Interviewer: The target is a DUF4251 domain-containing protein from Chitinophaga: MKQLLLTTLMGVFSLTTLAQQKTNLAKLQFDELAAKVLQGITGVRQGKLYDLPNMLSYGIDNKGVLLFDRYAPPHVELLAYNEKVAGFGFRIMSYAFQQEIKDYLEDHYALKLADSSRWGKQYTYADSQVTINFQAVPETDFKQGRSGYLDIKTSTLTKAIAVQEEKYKKVHR

The starting nanobody, numbered sequentially along its chain, is: QVQLQESGGGLVQAGGSLRLSCAASGNFTLINYMGWYRQAPGKEREFVAAIYFFGETDYADSVKGRFTISRDNAKNTVYLQMNSLKPEDTAVYYCASGYGKYWGQGTQVTVSS

Co-folded model of the target and the binder:
């Protein structure tokens, strides 16, 4: 009887919606297809950040399904280059999470303090595969509406962006 | 090195609008972390707005809903649209890198009653 199969399919559908998987961006593999990472995520707006062929950006109003370590940013930007994940970035909305992310990055990367002032600190990391930009602001600045900031991009995408920016300098001299 | 040049300041009546511009030259990577700060007489310089690499923005609570920061990468320029101006918005406005390494010379905004 076909009625039992319909009941089974409804039950399976309910279980899949209740078991929403979370993705930890800190563990994300950049050879992954962007479509696979975005699967089942709502609140996604596609756009272009730069006039680069084969690059797309995805602005995500995050409902707690994308994490970096223990932090769930309220908004995540995901970059795809040649259909594969090529980067992501987000604001860090509290001092406590800023310090947790700093500790995570220091445990996994040889961050360099690139700049420091009373207005904040910029840490960077680069190797042949990735570039990291981490901006930390003083604790009191969160009360003033400022945020911490993190982006991680493939070195291939970072180089492509730099080439595009040099083209603008030459054209608009 | 990054060089920053502000423009668009002036005198305006309360409730009016101004648009500040900040033209940047040099290393584009630093421009991706641009901010606006202001300093009123006798006060410390304070944060107004920032725009990040991906286009996300931060605003001081005192300006949310009235001010909008935006960027034109083709012109290497960051803007601050200031609407519904109040006398307490009177200050010298500075364009800066997001973490304060590079600063412009500042542009005066005066809001009269």
């Amino acid at each position: 009887m076909k009625q039992l199969l319909l009941t089974t399919l409804m039950g399976v559908f309910s279980l899949t919606t209740l078991a929403q998987q979370k993705t930890n961006l800190a563990k994300l593999q950049f050879d992954e297809l962007a479509a696979k990472v975005l699967q089942g995520i709502t609140g996604v707006r596609q756009g272009k950040l730069y006039d680069l062929p084969n690059m797309l950006s995805y602005g995500i109003d995050n409902k707690g399904v994308l994490l970096f370590d223990r932090y769930a940013p309220p908004h995540v930007e995901l970059l795809a280059y040649n259909e594969k994940v090529a980067g992501f970035g987000f604001r860090i909305m509290s001092y406590a999470f800023q310090q947790e992310i700093k500790d995570y990055l220091e445990d996994h990367y040889a961050l360099k303090l690139a700049d420091s002032s009373r207005w904040g600190k910029q840490y960077t990391y680069a190797d042949s595969q990735v570039t990291i930009n981490f901006q930390a602001v003083p604790e009191t600045d969160f009360k003033q509406g400022r945020s911490g900031y993190l982006d991680i991009k493939t070195s291939t995408l970072t180089k492509a962006i730099a080439v595009q920016e040099e083209k603008y300098k030459k054209v608009h001299r | 090195q990054v060089q920053l040049q502000e423009s668009g300041g002036g005198l305006v009546q309360a409730g009016g609008s101004l648009r500040l511009s900040c033209a940047a030259s040099g290393n584009f990577t630093l421009i991706n972390y641009m901010g606006w700060y202001r300093q009123a007489p006798g006060k410390e310089r304070e944060f107004v707005a920032a725009i990040y690499f991906f286009g996300e923005t931060d605003y001081a609570d005192s300006v949310k809903g009235r001010f909008t920061i935006s960027r034109d990468n083709a012109k290497n320029t960051v803007y601050l649209q200031m609407n519904s101006l109040k006398p307490e918005d009177t200050a010298v406005y500075y364009c800066a890198s997001g973490y304060g390494k590079y600063w412009g010379q500042g542009t005066q905004v005066t809001v009269s009653s």

Designer: Every structure and binding effect here is computed rather than measured.

Interviewer: Tell me whether asparagine 32 to phenylalanine with tyrosine 99 to leucine affects binding.

Designer: It seems to: predicted binding weakens sharply. Originally, Asn32 in CDR1 hydrogen-bonds to target Tyr50, while Tyr99 in CDR3 lies against target Asp115, Gly120 and Gln122. The variant has no reliable placement, so neither mutation can be singled out.

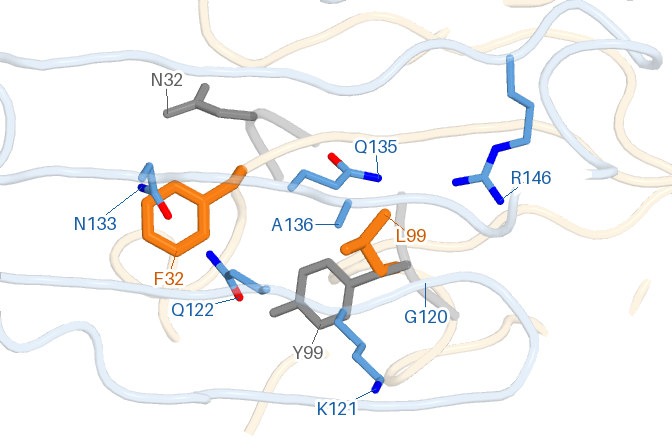
Phe32 and Leu99 overlaid on the earlier pose near target Gln122 and Gln135, with old side chains gray, new ones orange and target residues blue. Dashes in these pictures mark polar contacts in a single prediction; the text follows the consensus of the predictions, so the two can differ.

Interviewer: How does phenylalanine 28 to threonine with phenylalanine 53 to leucine look?

Designer: Very poor; predicted binding deteriorates greatly. Phe28 rests against the target helix at Glu165, Tyr168 and Lys169, which threonine only grazes. In CDR2, Leu53 keeps target Leu49 and Tyr50 but loses Lys153 and Ile161. Both smaller side chains probably bury too little surface.

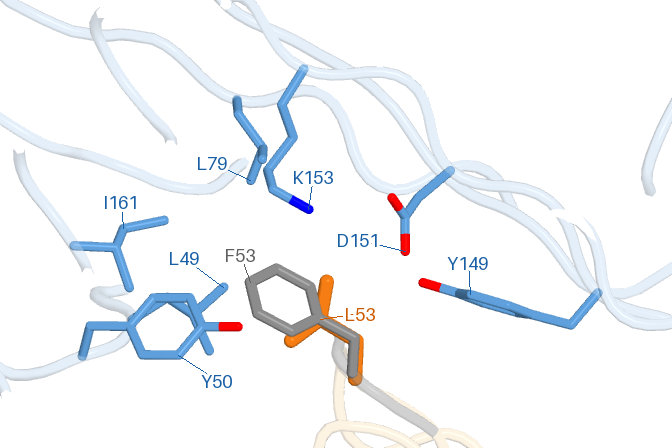
Phenylalanine 53 to leucine, with target Leu49, Tyr50, Lys153 and Ile161.

Interviewer: In the model, does tyrosine 33 to glutamine with tyrosine 52 to lysine tighten or loosen the complex?

Designer: It loosens it substantially. Tyr33 hydrogen-bonds to target Asn133 and Asp151, and Tyr52 lies against target Arg91 and Tyr149. Without those rings the binder docks differently: Gln33 makes only glancing contact, and Lys52 forms a salt bridge with target Glu165.

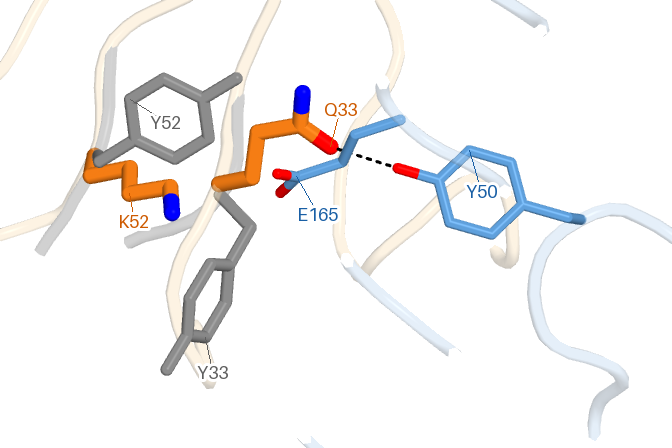
Gln33 and Lys52 near target Tyr50 and Glu165, with the old binder overlaid on the new pose.

Interviewer: Does glycine 26 to aspartate with phenylalanine 53 to threonine affect binding?

Designer: It doesn't appear to; the prediction is about level, so the starting design remains the incumbent. The pose differs, though. Position 26 loses its backbone hydrogen bond to target Lys169, while Thr53 keeps target Ile161 and hydrogen-bonds to Glu165, perhaps compensating for the lost ring.

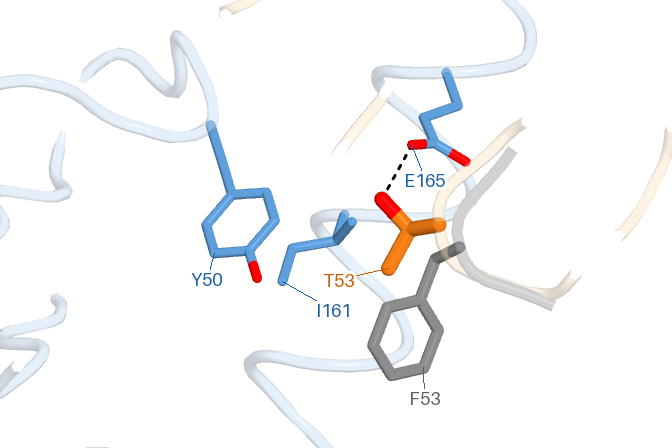
Phenylalanine 53 to threonine near target Ile161 and Glu165, with the old binder overlaid on the new pose.

Interviewer: How does glycine 98 to asparagine look?

Designer: Promising: predicted binding improves, making this the incumbent. Glycine offers only backbone hydrogen bonds, to target Gln135 and Arg146. Asparagine keeps the Arg146 bond and sets its amide side chain against Gln135, hydrogen-bonding to it. Binder Tyr99 also gains a bond to target Asp115.

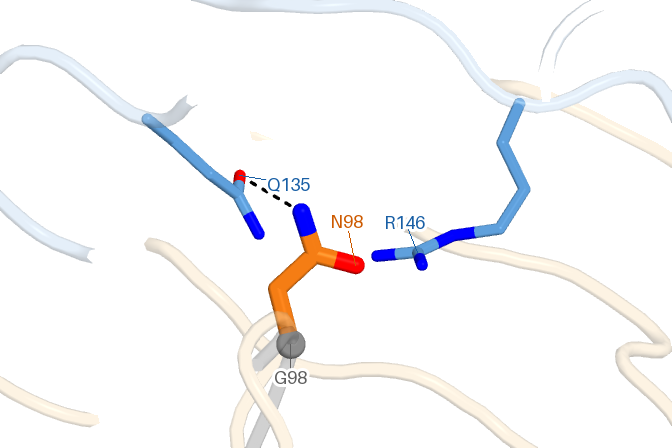
Glycine 98 to asparagine, with target Gln135 and Arg146.

Interviewer: Does glutamate 56 to leucine with glycine 100 to arginine tighten or loosen the modelled complex?

Designer: It loosens it greatly, leaving no dependable pose. Leucine cannot replace Glu56's salt bridge with target Arg91, and arginine adds bulk where Gly100 skims target Ser117 and Trp119. Either could be responsible.

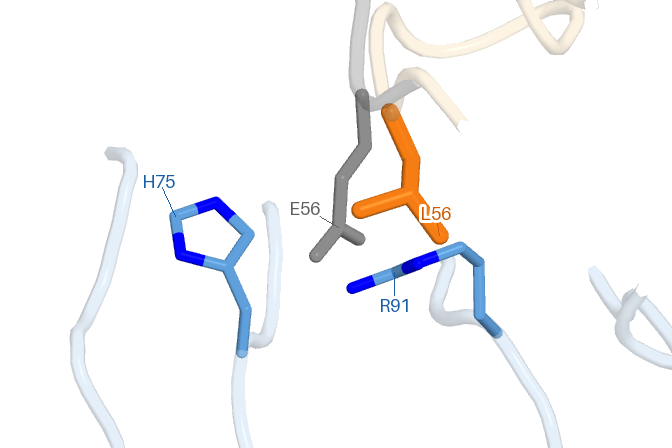
Glutamate 56 to leucine, overlaid on the earlier pose beside target His75 and Arg91.

Interviewer: Tell me whether threonine 29 to serine with tyrosine 99 to leucine affects binding.

Designer: It seems to: predicted binding improves, and both mutations carry forward. Position 29 brushes target Glu165 either way. Leu99 gives up target Asp115 but keeps the backbone bond to Ser117 and nestles against Gly120, Lys121, Gln122 and Gln135. That fit may explain the gain, and it casts suspicion on Phe32 in the earlier pairing.

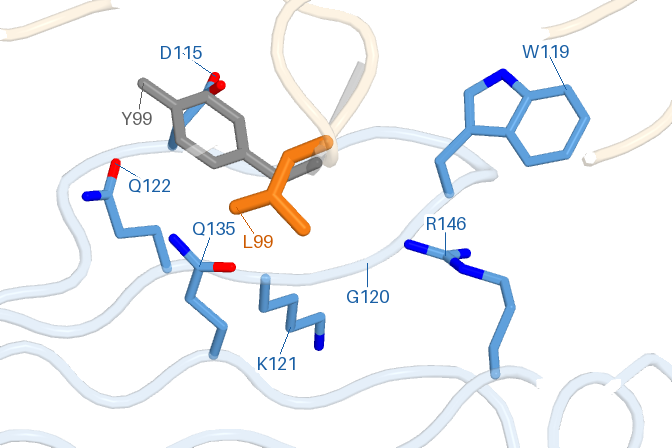
Tyrosine 99 to leucine, with target Asp115, Lys121, Gln122 and Gln135.

Interviewer: How does glycine 26 to tryptophan look?

Designer: Poor; predicted binding deteriorates. Neither residue holds a lasting contact here, but binder Phe28, Asn32 and Tyr33 lose interactions with target Lys169, Tyr50 and Asn133, respectively. The bulky ring may unsettle CDR1.

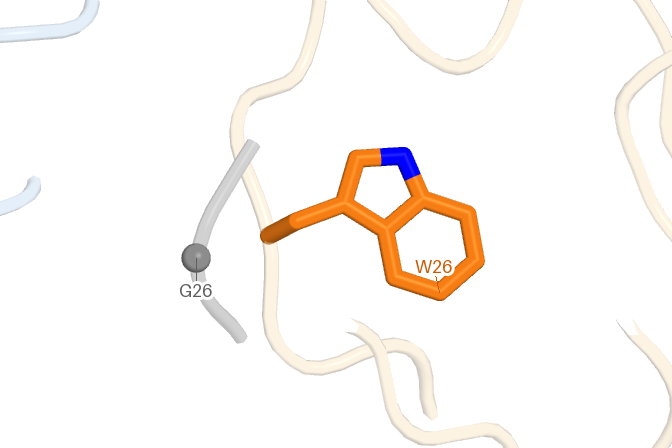
Glycine 26 to tryptophan, with no target residue close enough to draw.

Interviewer: Does leucine 30 to serine with tyrosine 52 to threonine tighten or loosen the modelled complex?

Designer: It loosens it severely, and no trustworthy pose emerges. Leu30 has no persistent target contact, whereas Tyr52 covers target Arg91 and Tyr149, making its loss the likelier cause.

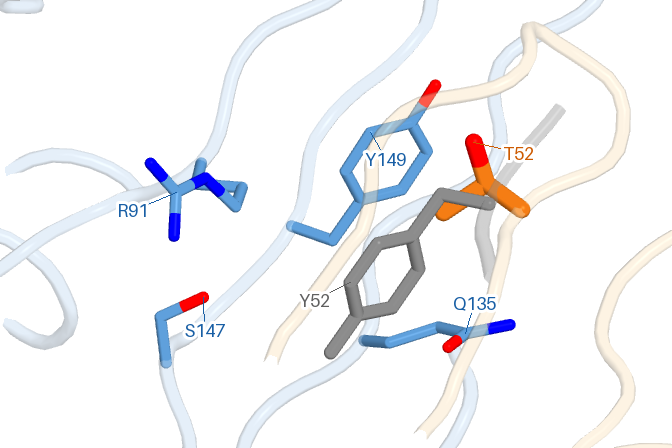
Tyrosine 52 to threonine, overlaid on the earlier pose near target Arg91 and Tyr149.

Interviewer: Does tyrosine 52 to threonine alone affect binding?

Designer: It seems to: predicted binding weakens sharply. Thr52 still meets target Tyr149 but no longer Arg91. The pose shifts, and CDR1 loses hydrogen bonds to target Tyr50 and Asn133. A broad ring probably spans this site and steadies the whole binder.

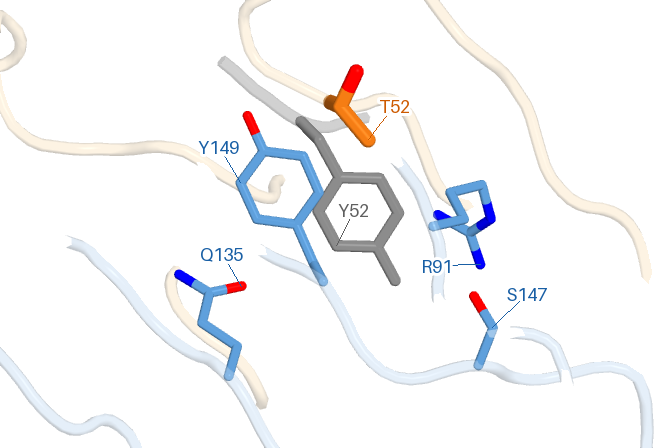
Tyrosine 52 to threonine, with target Arg91, Ser147 and Tyr149.

Interviewer: How does serine 29 to asparagine with phenylalanine 54 to valine look?

Designer: Promising: predicted binding improves, giving a new incumbent. Position 29 still just brushes target Glu165. Val54 gives up the ring's contacts with target Leu49, Leu79, Phe88 and Asp151, keeps Glu77 and Gly89, and meets Tyr149, hydrogen-bonding to it through the binder's backbone. A smaller side chain may let CDR2 settle closer.

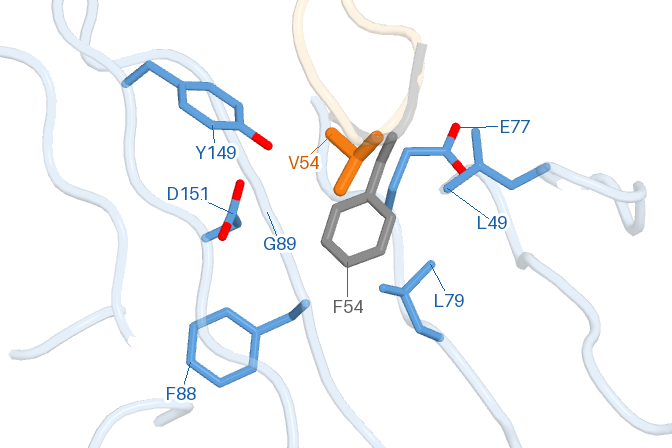
Phenylalanine 54 to valine, with target Glu77, Gly89 and Tyr149.

Interviewer: Does phenylalanine 53 to serine with valine 54 to phenylalanine tighten or loosen the modelled complex?

Designer: It loosens it. Ser53 hydrogen-bonds to target Tyr50, Tyr149 and Asp151, apparently a poor exchange for the ring's broad packing, which includes Leu49, Leu79 and Ile161. Phe54 regains its wider contacts but loses the backbone bond to target Tyr149.

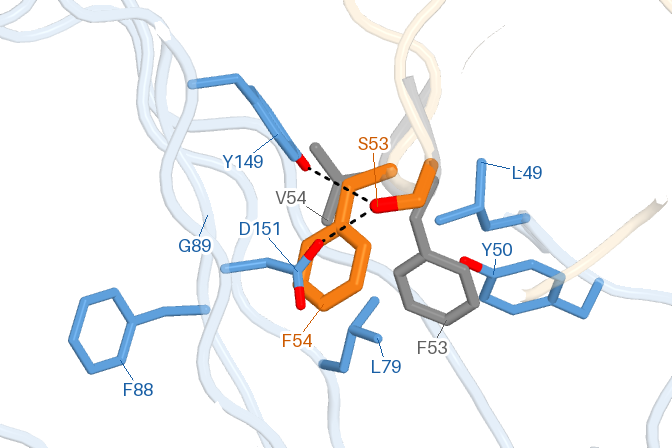
Ser53 and Phe54, with target Leu49, Tyr50, Tyr149 and Asp151.

Interviewer: Tell me whether phenylalanine 53 to serine alone affects binding.

Designer: It seems to: predicted binding weakens drastically, with no convincing pose. Serine cannot cover target Leu49, Leu79 and Ile161 as phenylalanine does. The previous variant's milder loss suggests that Phe54 partly stands in for the missing ring.

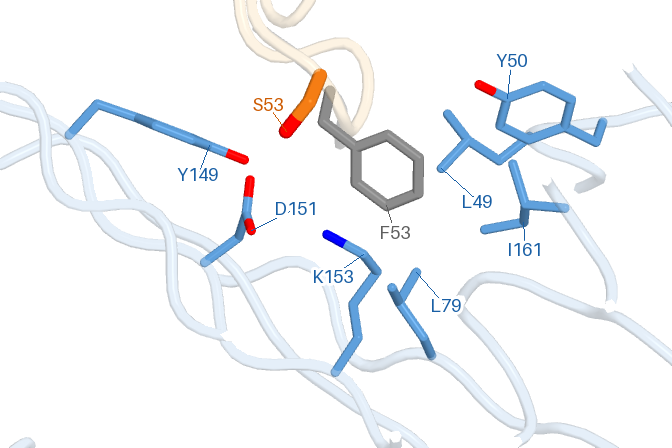
Phenylalanine 53 to serine, overlaid on the earlier pose near target Leu49, Leu79 and Ile161.

Interviewer: How does valine 54 to phenylalanine with glutamate 56 to phenylalanine look?

Designer: Poor; predicted binding deteriorates. Phe56 spreads across target His75, Glu77, Phe90 and Arg91 but cannot form the salt bridge, and position 54 loses its backbone bond to target Tyr149. The added packing doesn't appear to make up for them.

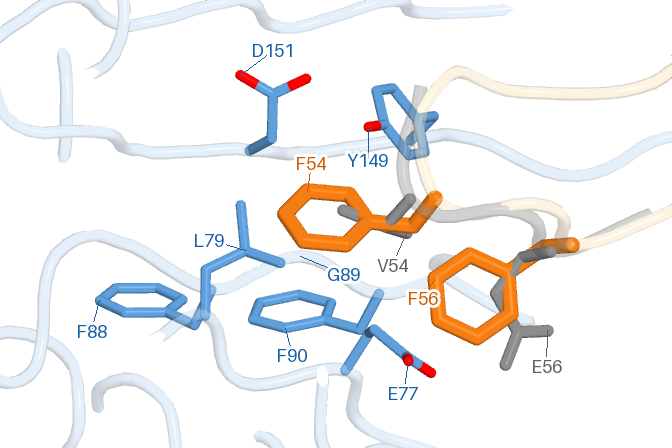
Phe54 and Phe56, with target Glu77, Phe90 and Tyr149.

Interviewer: Does phenylalanine 28 to valine with asparagine 32 to phenylalanine tighten or loosen the modelled complex?

Designer: It loosens it greatly. Val28 loses target Tyr168 and Lys169. Phe32 trades hydrogen bonds with target Tyr50 and Glu165 for packing against Gln122, Asn133 and Gln135. It may crowd out binder Tyr33, which loses target Asn133, Tyr149 and Asp151.

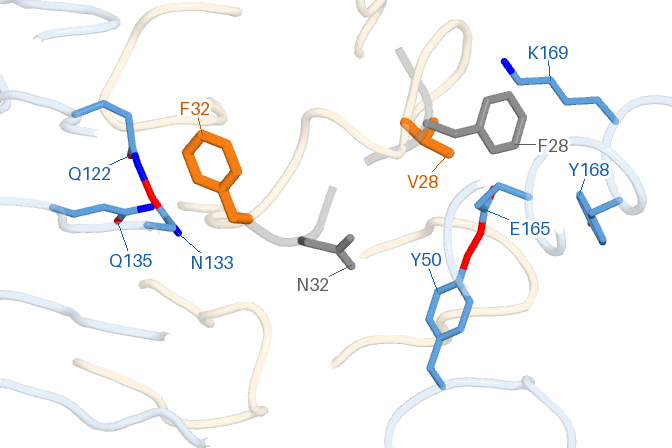
Val28 and Phe32, with target Tyr50, Asn133, Glu165 and Tyr168.

Interviewer: Does valine 54 to phenylalanine alone affect binding?

Designer: It seems to: predicted binding weakens. The ring reaches target Leu49, Leu79 and Phe88, but the backbone bond to Tyr149 disappears, as does binder Glu56's salt bridge with target Arg91. This isolates valine as the favored residue here, despite its smaller footprint.

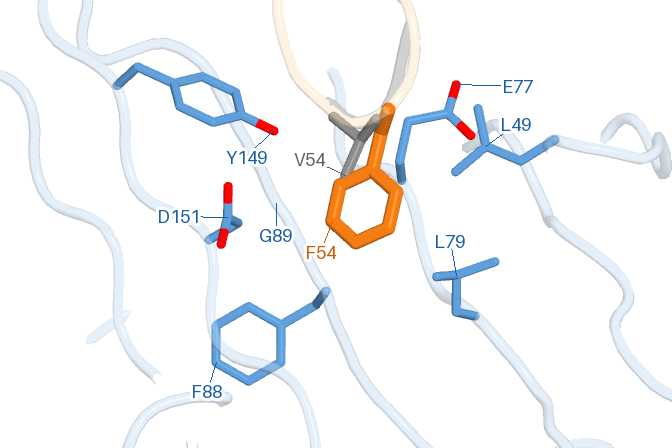
Valine 54 to phenylalanine, with target Leu49, Leu79, Phe88 and Tyr149.

Interviewer: How does tyrosine 33 to serine with tyrosine 52 to threonine look?

Designer: Very poor; predicted binding deteriorates steeply, without a credible pose. Serine is probably too short for Tyr33's hydrogen bond to target Asp151 and its packing against Asn133, Gln135 and Tyr149. But Thr52, replacing the ring beside target Arg91, is damaging alone, so serine's share is unclear.

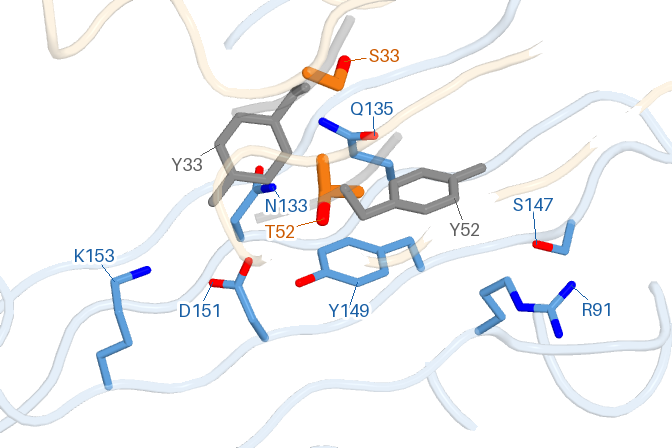
Ser33 and Thr52, overlaid on the earlier pose near target Arg91, Tyr149 and Asp151.

Interviewer: Does phenylalanine 53 to leucine with valine 54 to phenylalanine tighten or loosen the modelled complex?

Designer: It loosens it markedly. Leu53 retains only target Tyr50, and Phe54 lacks the backbone bond to target Tyr149. The pose shifts, costing binder Phe28 and Tyr33 contacts. The drop exceeds that for Phe54 alone, suggesting leucine fills this site badly.

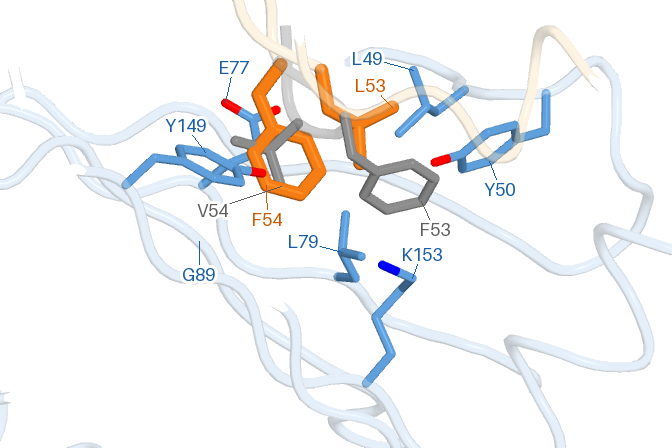
Leu53 and Phe54, with target Leu49, Tyr50, Leu79 and Tyr149.

Interviewer: Which design is best overall?

Designer: The incumbent with Asn29, Val54, Asn98 and Leu99. It has a confidently modelled interface and is predicted to bind far better than the start: QVQLQESGGGLVQAGGSLRLSCAASGNFNLINYMGWYRQAPGKEREFVAAIYFVGETDYADSVKGRFTISRDNAKNTVYLQMNSLKPEDTAVYYCASNLGKYWGQGTQVTVSS

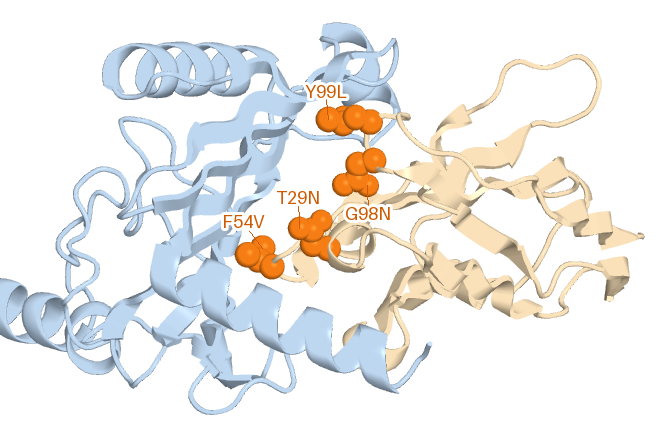
The final complex, with the target pale blue, the binder pale orange and side chains differing from the start as orange spheres.

Interviewer: What does this target want from a binder?

Designer: The predictions favor aromatic anchors: Tyr52 against target Arg91 and Tyr149, and Phe53 against target Leu49, Tyr50 and Ile161. Phe28 on the target helix and Tyr33 reaching target Asp151 also look important, though they only change in paired mutations.

Around those anchors, they favor compact valine at 54, leucine at 99 beside target Gln122, and asparagines at 32 and 98 for hydrogen bonding. Acidic Glu56 and Asp58 complement target Arg91, and the binder's framework residues Tyr37, Arg45 and Trp103 meet target Trp119.

They argue against shrinking the anchors in this pose, against tryptophan at 26 or phenylalanine at 54, and, less certainly, against phenylalanine at 32 or losing the charge at 56.